# Substitutions in a minibinder for MobC

The target is the plasmid mobilization relaxosome protein MobC from Fusobacterium.

Target sequence: MEKKLKQFTVRLTKEDHLKLILQAEKLNISQAELLRELIRKNLIDDIGELNELLDDLRKVVRNLSNNINQIAKKVNSSILINELEEAKKLHEEITKVWQLLKS

Starting binder sequence: SEKEIEKVEKIAELRKEMRENKKEVQDILDSDSDSGSDLDDIKKILNLNIEMYKKAKEILEILAQ

In silico complex, binder last:
Amino acid sequence: MEKKLKQFTVRLTKEDHLKLILQAEKLNISQAELLRELIRKNLIDDIGELNELLDDLRKVVRNLSNNINQIAKKVNSSILINELEEAKKLHEEITKVWQLLKS
Amino acid sequence: SEKEIEKVEKIAELRKEMRENKKEVQDILDSDSDSGSDLDDIKKILNLNIEMYKKAKEILEILAQ
């Protein structure tokens, strides 16, 4: 037995609401239908959205690598050697997974 | 599709936690360390960066499945 639709209220900024209107118009569906489709489809498999996620992660990883390098320069590393080695290992593991995704 | 929903939710949770960790690092960097140990702050930042690496790796592994 299917349950009736649930209703909730959300406030959107003017900019976010305009984005919703334009995207719904581009797809020729209502705003409500677009929201339901986004929820149902887990839109990570859209090529454009996947590329944006991967680019964001690449920037984060680069920033983390820069932070680790700055710390390594400032600290006598004998105290933090285990943590620095763990960070290096994680960076290498991330690079391997990244290469798998690109192949 | 229930698997796909779970992946999206896990990725969103991991990204939120990374943003929180990044904010915590920034708060430490913005604070005056004169009242605390500089080494303790550096260790805390390093551990937060390690946590963010682990979460970024987990997101990439989910995407590679």

All structures and binding outcomes here come from computation, and none has been measured.

## Step 1: p.Lys43Arg

With p.Lys43Arg, predicted affinity stays about the same. In the binder's second helix, Arg43 keeps lysine's contact with target Leu80 and adds a salt bridge to target Glu83. Water competes for charged groups, which may explain the lack of benefit. The starting design remains the current lead.

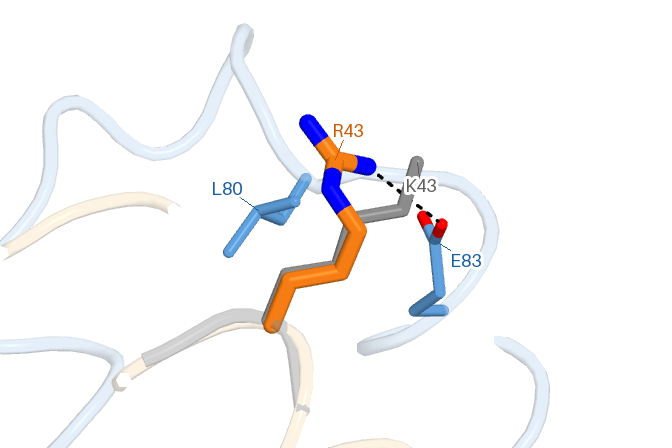
Binder p.Lys43Arg beside target Leu80 and Glu83, with the old side chain gray, the new one orange and target residues blue. Each close-up shows one of several predicted models, with close polar atoms joined by dashes; the text goes by what most predictions agree on, which may be fewer bonds.

## Step 2: p.Asn49Tyr

The substitution p.Asn49Tyr is predicted to improve binding. Binder Asn49, in the second helix, touches target Leu64 and hydrogen-bonds to Asn67. Tyrosine preserves both interactions and also reaches target Ile68 and Ile71, so it probably buries more nonpolar surface without giving up the polar partner. This becomes the current lead.

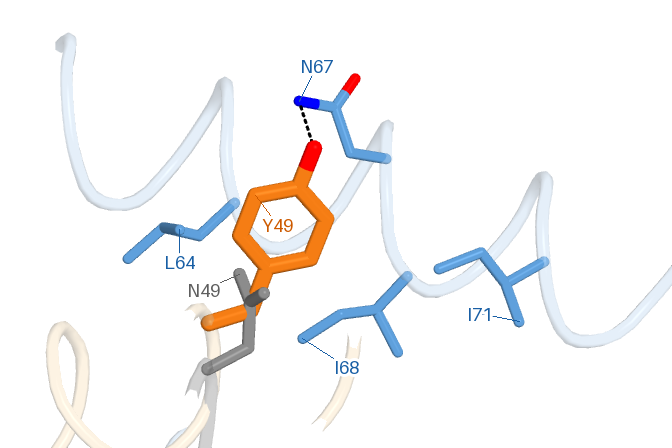
Binder p.Asn49Tyr with target Leu64, Asn67, Ile68 and Ile71.

## Step 3: p.Gly36Met

With p.Gly36Met, predicted affinity rises. Gly36 lies in a binder loop and has no lasting contact with MobC, whereas methionine brushes target Ile71 and Lys74. Such light contact does not fully explain the gain. Met36 is carried forward.

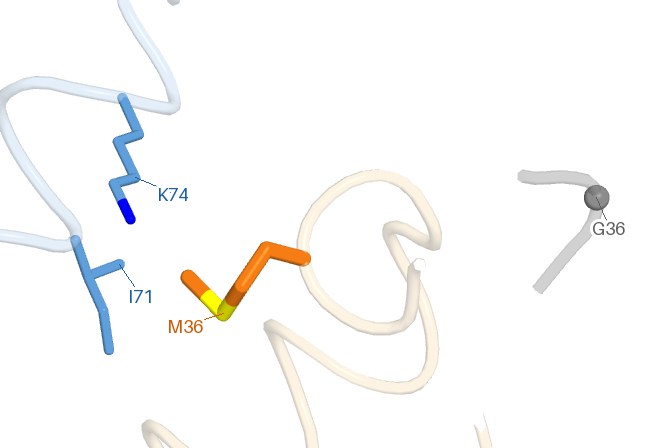
Binder p.Gly36Met near target Ile71 and Lys74, with the old binder laid onto the new pose.

## Step 4: p.Leu39Lys, p.Tyr49Leu and p.Lys57Arg

Together, p.Leu39Lys, p.Tyr49Leu and p.Lys57Arg are computed to be strongly unfavorable, and the model finds no reliable bound arrangement. In the current lead, Leu39 rests against target Ile79 and Leu80, Tyr49 bonds to target Asn67, and Lys57 pairs with target Glu93. Adding charge at a nonpolar contact, removing a hydrogen bond or reshaping a salt bridge could each contribute. None of these changes is kept.

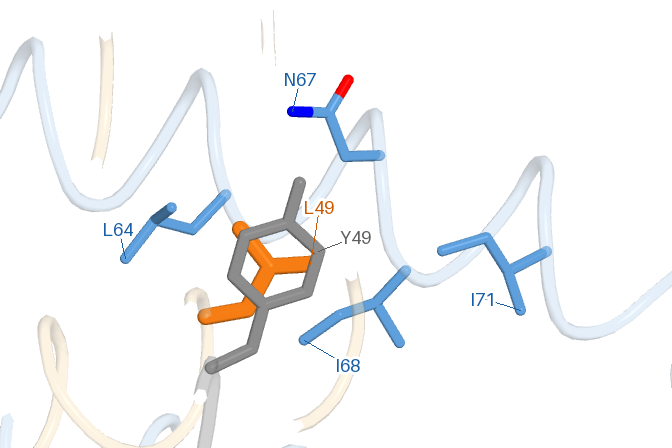
Binder p.Tyr49Leu with target Leu64, Asn67, Ile68 and Ile71.

## Step 5: p.Leu39Pro

The p.Leu39Pro variant is predicted to bind far more weakly and is dropped. Leu39 sits early in the binder's second helix, covering target Ile79 and Leu80. Proline has less reach and restricts the backbone, either of which could matter, but the modelled complex is too uncertain to reveal its contacts.

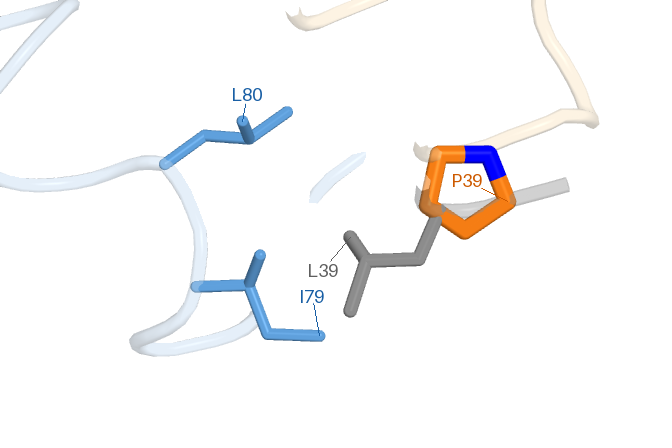
Binder p.Leu39Pro beside target Ile79 and Leu80.

## Step 6: p.Tyr49Phe, p.Leu60Glu and p.Leu63Arg

Combining p.Tyr49Phe, p.Leu60Glu and p.Leu63Arg makes predicted affinity fall sharply, with no dependable placement on MobC. The binder's Leu60 normally meets target Leu57, Val97, Trp98 and Leu101, while its Leu63 meets target Leu50, Leu53 and Leu101. Charges probably suit this oily surface poorly, though binder position 49 loses its hydroxyl at the same time, so the cause is unresolved. The current lead stands.

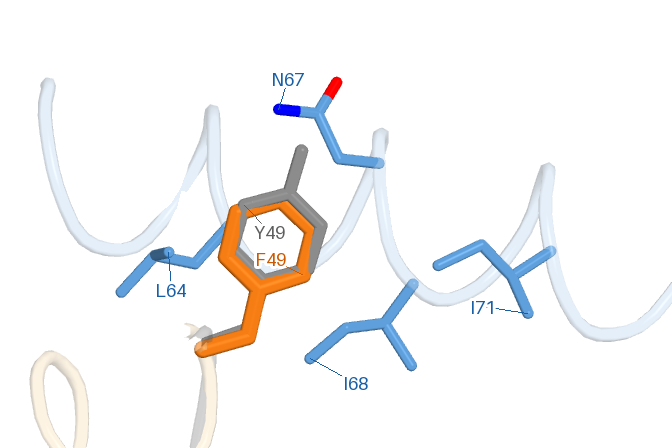
Binder p.Tyr49Phe, laid onto the earlier design's pose, with target Leu64, Asn67, Ile68 and Ile71.

## Step 7: p.Tyr49Phe

On its own, p.Tyr49Phe is predicted to impair binding severely, and it yields no trustworthy complex. Phenylalanine retains the ring but lacks the hydroxyl. Both asparagine and tyrosine at this binder position hydrogen-bond to target Asn67, which suggests that a ring here needs to satisfy that polar neighbor. Tyr49 stays.

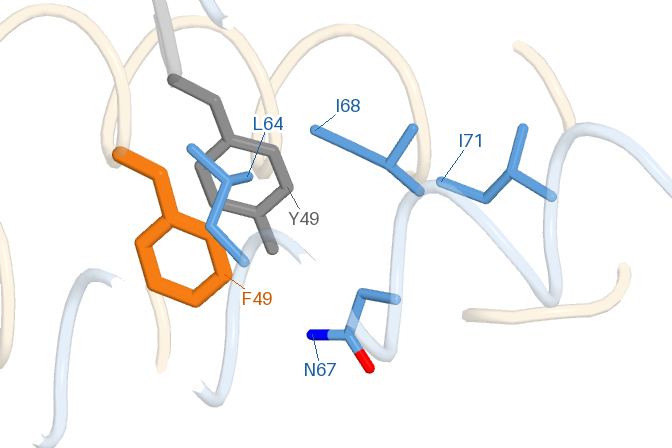
Binder p.Tyr49Phe among target Leu64, Asn67, Ile68 and Ile71.

## Step 8: p.Asn47Asp

With p.Asn47Asp, the design is less likely to bind, by the model. Neutral Asn47, in the binder's second helix, only grazes target Glu83. Aspartate is similar in shape but brings a negative charge close to that glutamate, making repulsion the likely explanation. Asparagine is retained.

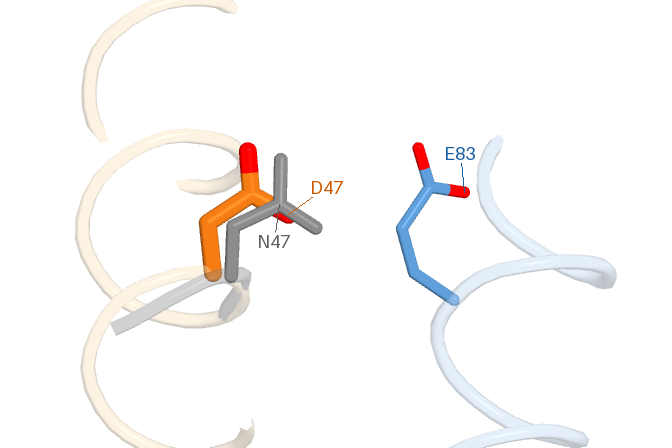
Binder p.Asn47Asp next to target Glu83.

## Step 9: p.Leu60Lys

After p.Leu60Lys, predicted affinity falls steeply, and the binder cannot be placed with confidence. The original leucine nestles among target Leu57, Val97, Trp98 and Leu101. Lysine would presumably have to shed water from its charged tip to occupy the same space. The substitution is discarded.

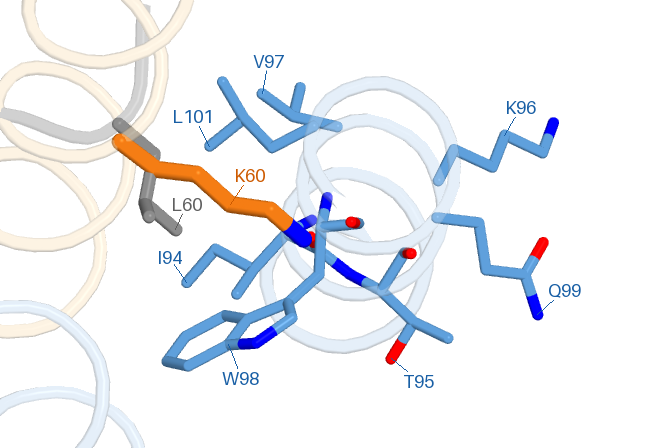
Binder p.Leu60Lys, laid onto the earlier design's pose, near target Ile94, Val97, Trp98 and Leu101.

## Step 10: p.Lys57Glu

The charge reversal p.Lys57Glu is computed to be highly unfavorable. Binder Lys57 lies along target Glu93 and Ile94 and forms a salt bridge with the former. Glutamate would likely turn that attraction into repulsion, although no reliable structure emerges to show it. The current lead keeps Lys57.

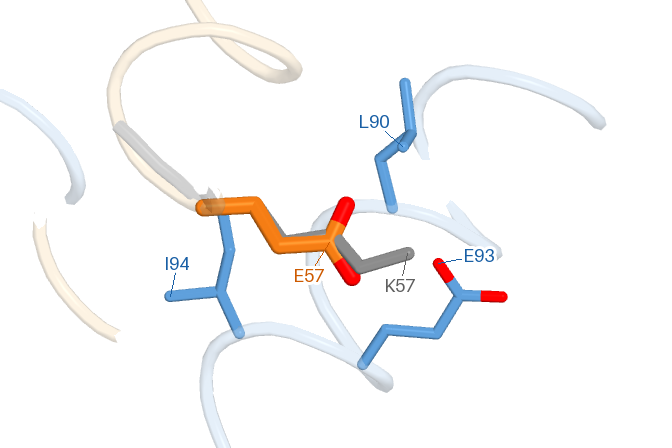
Binder p.Lys57Glu, laid onto the earlier design's pose, with target Leu90, Glu93 and Ile94.

## Step 11: p.Val25Ile, p.Leu39Ile and p.Lys43Arg

A variant carrying p.Val25Ile, p.Leu39Ile and p.Lys43Arg is predicted to bind more weakly. Position 25, in the binder's first helix, has no steady target contact before or after. Binder Ile39 still meets target Ile79 and Leu80, and binder Arg43 keeps the salt bridge to target Glu83 that lysine makes in the current lead. These contacts do not explain the decline, and the variant is set aside.

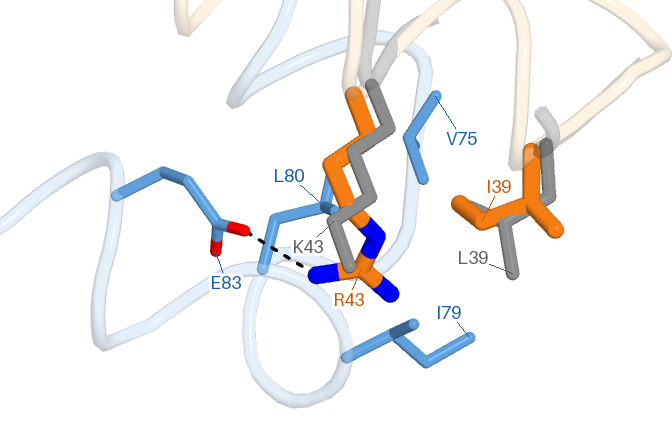
Binder p.Lys43Arg and p.Leu39Ile with target Val75, Ile79, Leu80 and Glu83.

## Step 12: p.Ile42Val, p.Ile50Leu and p.Leu60Met

The set p.Ile42Val, p.Ile50Leu and p.Leu60Met is predicted to impair binding greatly, leaving the bound position uncertain. In the current lead, Ile42 touches target Val75, Ile50 lies against target Glu83, Glu86 and Ala87, and Leu60 occupies the patch around target Trp98. All the replacements are nonpolar, so shape probably matters at one or more of these sites. None is adopted.

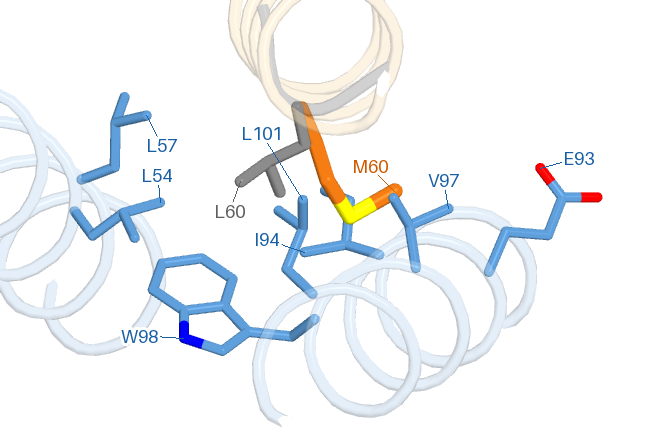
Binder p.Leu60Met, laid onto the earlier design's pose, near target Leu57, Ile94, Val97, Trp98 and Leu101.

## Step 13: p.Leu60Tyr

With p.Leu60Tyr, the design is much less likely to bind, by the model, and no convincing complex forms. A bulky ring with a polar tip may fit poorly where leucine sits between target Leu57, Val97, Trp98 and Leu101. Alongside the lysine result, this suggests a preference for a compact nonpolar side chain. Binder Leu60 remains.

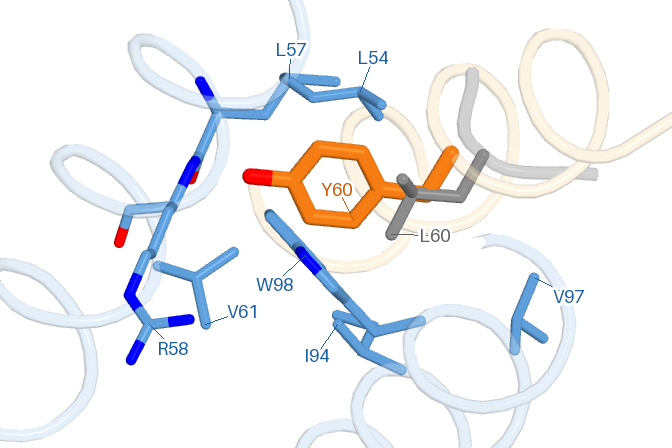
Binder p.Leu60Tyr, laid onto the earlier design's pose, near target Leu57, Val61, Ile94, Val97 and Trp98.

## Step 14: p.Arg15Gln, p.Lys43Arg and p.Ala56Val

With p.Arg15Gln, p.Lys43Arg and p.Ala56Val, the design is predicted to bind more tightly. In the binder's first helix, Gln15 loses arginine's salt bridge to target Asp56 and most of its contact with target Leu53. Binder Arg43 maintains lysine's interactions with target Leu80 and Glu83.

In the second helix, binder Ala56 only skims target Val61 and Ile94, while valine sits firmly against both and reaches target Leu57. Fuller packing is a plausible source of the gain, but valine is not tested alone. All three substitutions enter the current lead.

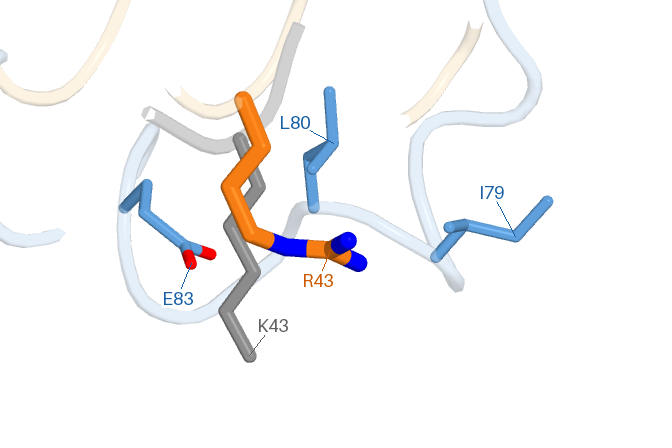
Binder p.Lys43Arg with target Ile79, Leu80 and Glu83.

## Step 15: p.Leu46Pro

The substitution p.Leu46Pro is computed to be very unfavorable, with no dependable binding geometry. Binder Leu46 contacts target Ile68, Leu80, Glu83 and Leu84 from within the second helix. Proline cannot donate a backbone hydrogen bond, so it probably distorts the helix as well as sacrificing packing. Leucine stays.

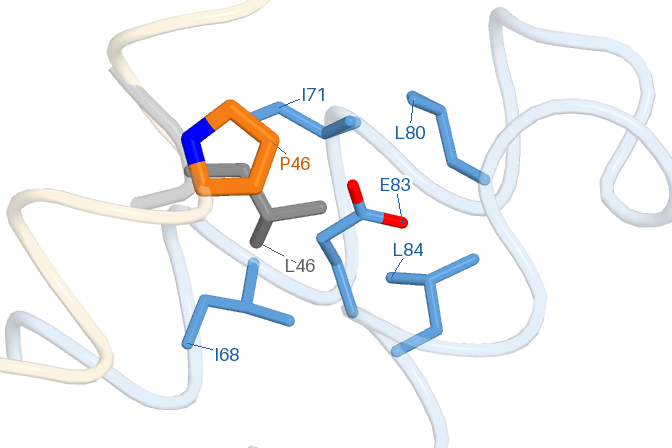
Binder p.Leu46Pro with target Ile68, Ile71, Leu80, Glu83 and Leu84.

## Step 16: p.Met18Ile, p.Asp32Asn and p.Ile42Ala

Under p.Met18Ile, p.Asp32Asn and p.Ile42Ala, predicted affinity falls a long way. Binder position 18, in the first helix, trades a faint touch on target Leu57 for contact with Leu53. Binder loop position 32 has no stable target partner either way. Binder Ala42 loses isoleucine's hold on target Val75 and only brushes Ile68, Ile71 and Leu80.

Elsewhere, binder Val8 loses target Ile44 and binder Leu63 loses target Leu53, although binder Tyr53 gains target Val61. Looser packing may be responsible, but no single substitution can be blamed. The current lead is unchanged.

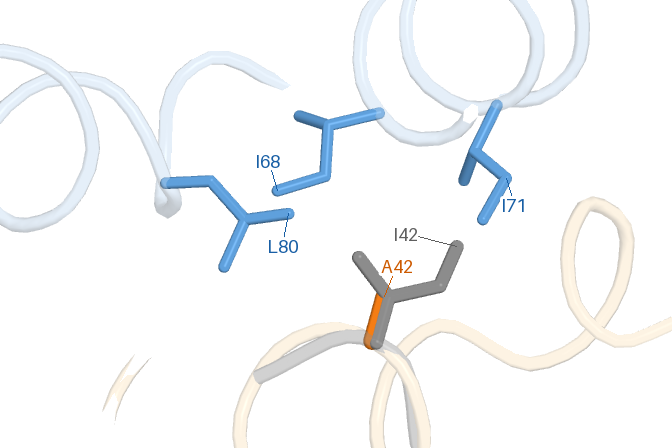
Binder p.Ile42Ala near target Ile68, Ile71 and Leu80, with the old binder laid onto the new pose.

## Step 17: p.Asn21Tyr

Introducing p.Asn21Tyr leaves predicted affinity essentially level. Neither side chain at this position in the binder's first helix steadily touches MobC, so the ring apparently adds nothing to the interface. It is not carried forward.

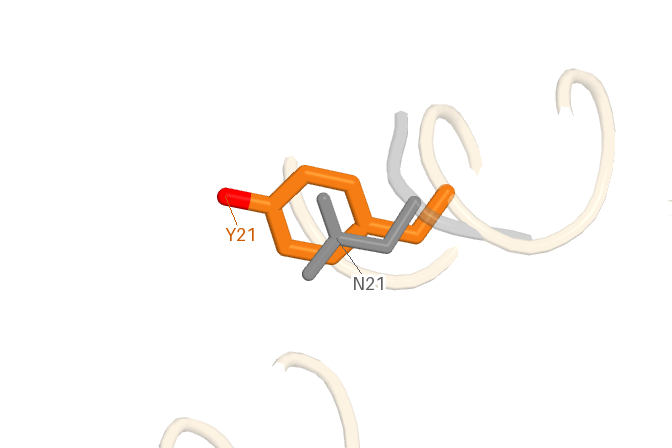
Binder p.Asn21Tyr, with no target residue close enough to draw.

## The resulting design

The best design overall comes from step 14 and carries p.Arg15Gln, p.Gly36Met, p.Lys43Arg, p.Asn49Tyr and p.Ala56Val. It is predicted to bind far more tightly than the starting design, and its interface is modelled with confidence.

Final binder sequence: SEKEIEKVEKIAELQKEMRENKKEVQDILDSDSDSMSDLDDIRKILNLYIEMYKKVKEILEILAQ

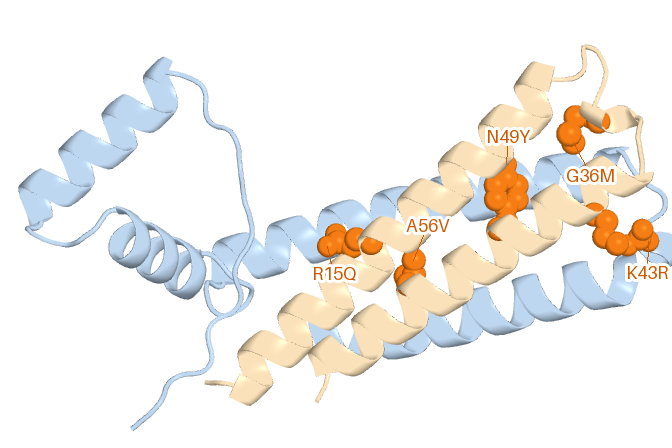
The whole final complex, with the target pale blue, the binder pale orange and side chains that differ from the start as orange spheres.

## What MobC wants from a binder

The predictions favor a long, closely fitted nonpolar face on the binder's second helix. At one end, binder Leu39, Ile42 and Leu46 cover the region around target Val75 and Leu80, with binder loop residue Met36 against target Ile71. At the other, binder Val56, Leu60 and Leu63 meet the patch around target Leu57, Ile94 and Leu101. Leucine fares best among the side chains tried at binder position 60.

They also favor well-placed polar groups: binder Tyr49 hydrogen-bonding to target Asn67, and binder Lys57 opposite target Glu93. Binder Tyr53 likewise combines packing with hydrogen bonds, to target His91 and the Ser65 backbone, though no step tests it.

On the binder, the predictions argue against negative charge at positions 47 and 57, charge or a bulky ring at 60, proline at 39 or 46, and removal of the Tyr49 hydroxyl. Even conservative nonpolar swaps can lower predicted affinity when combined, so shape appears to count alongside hydrophobicity.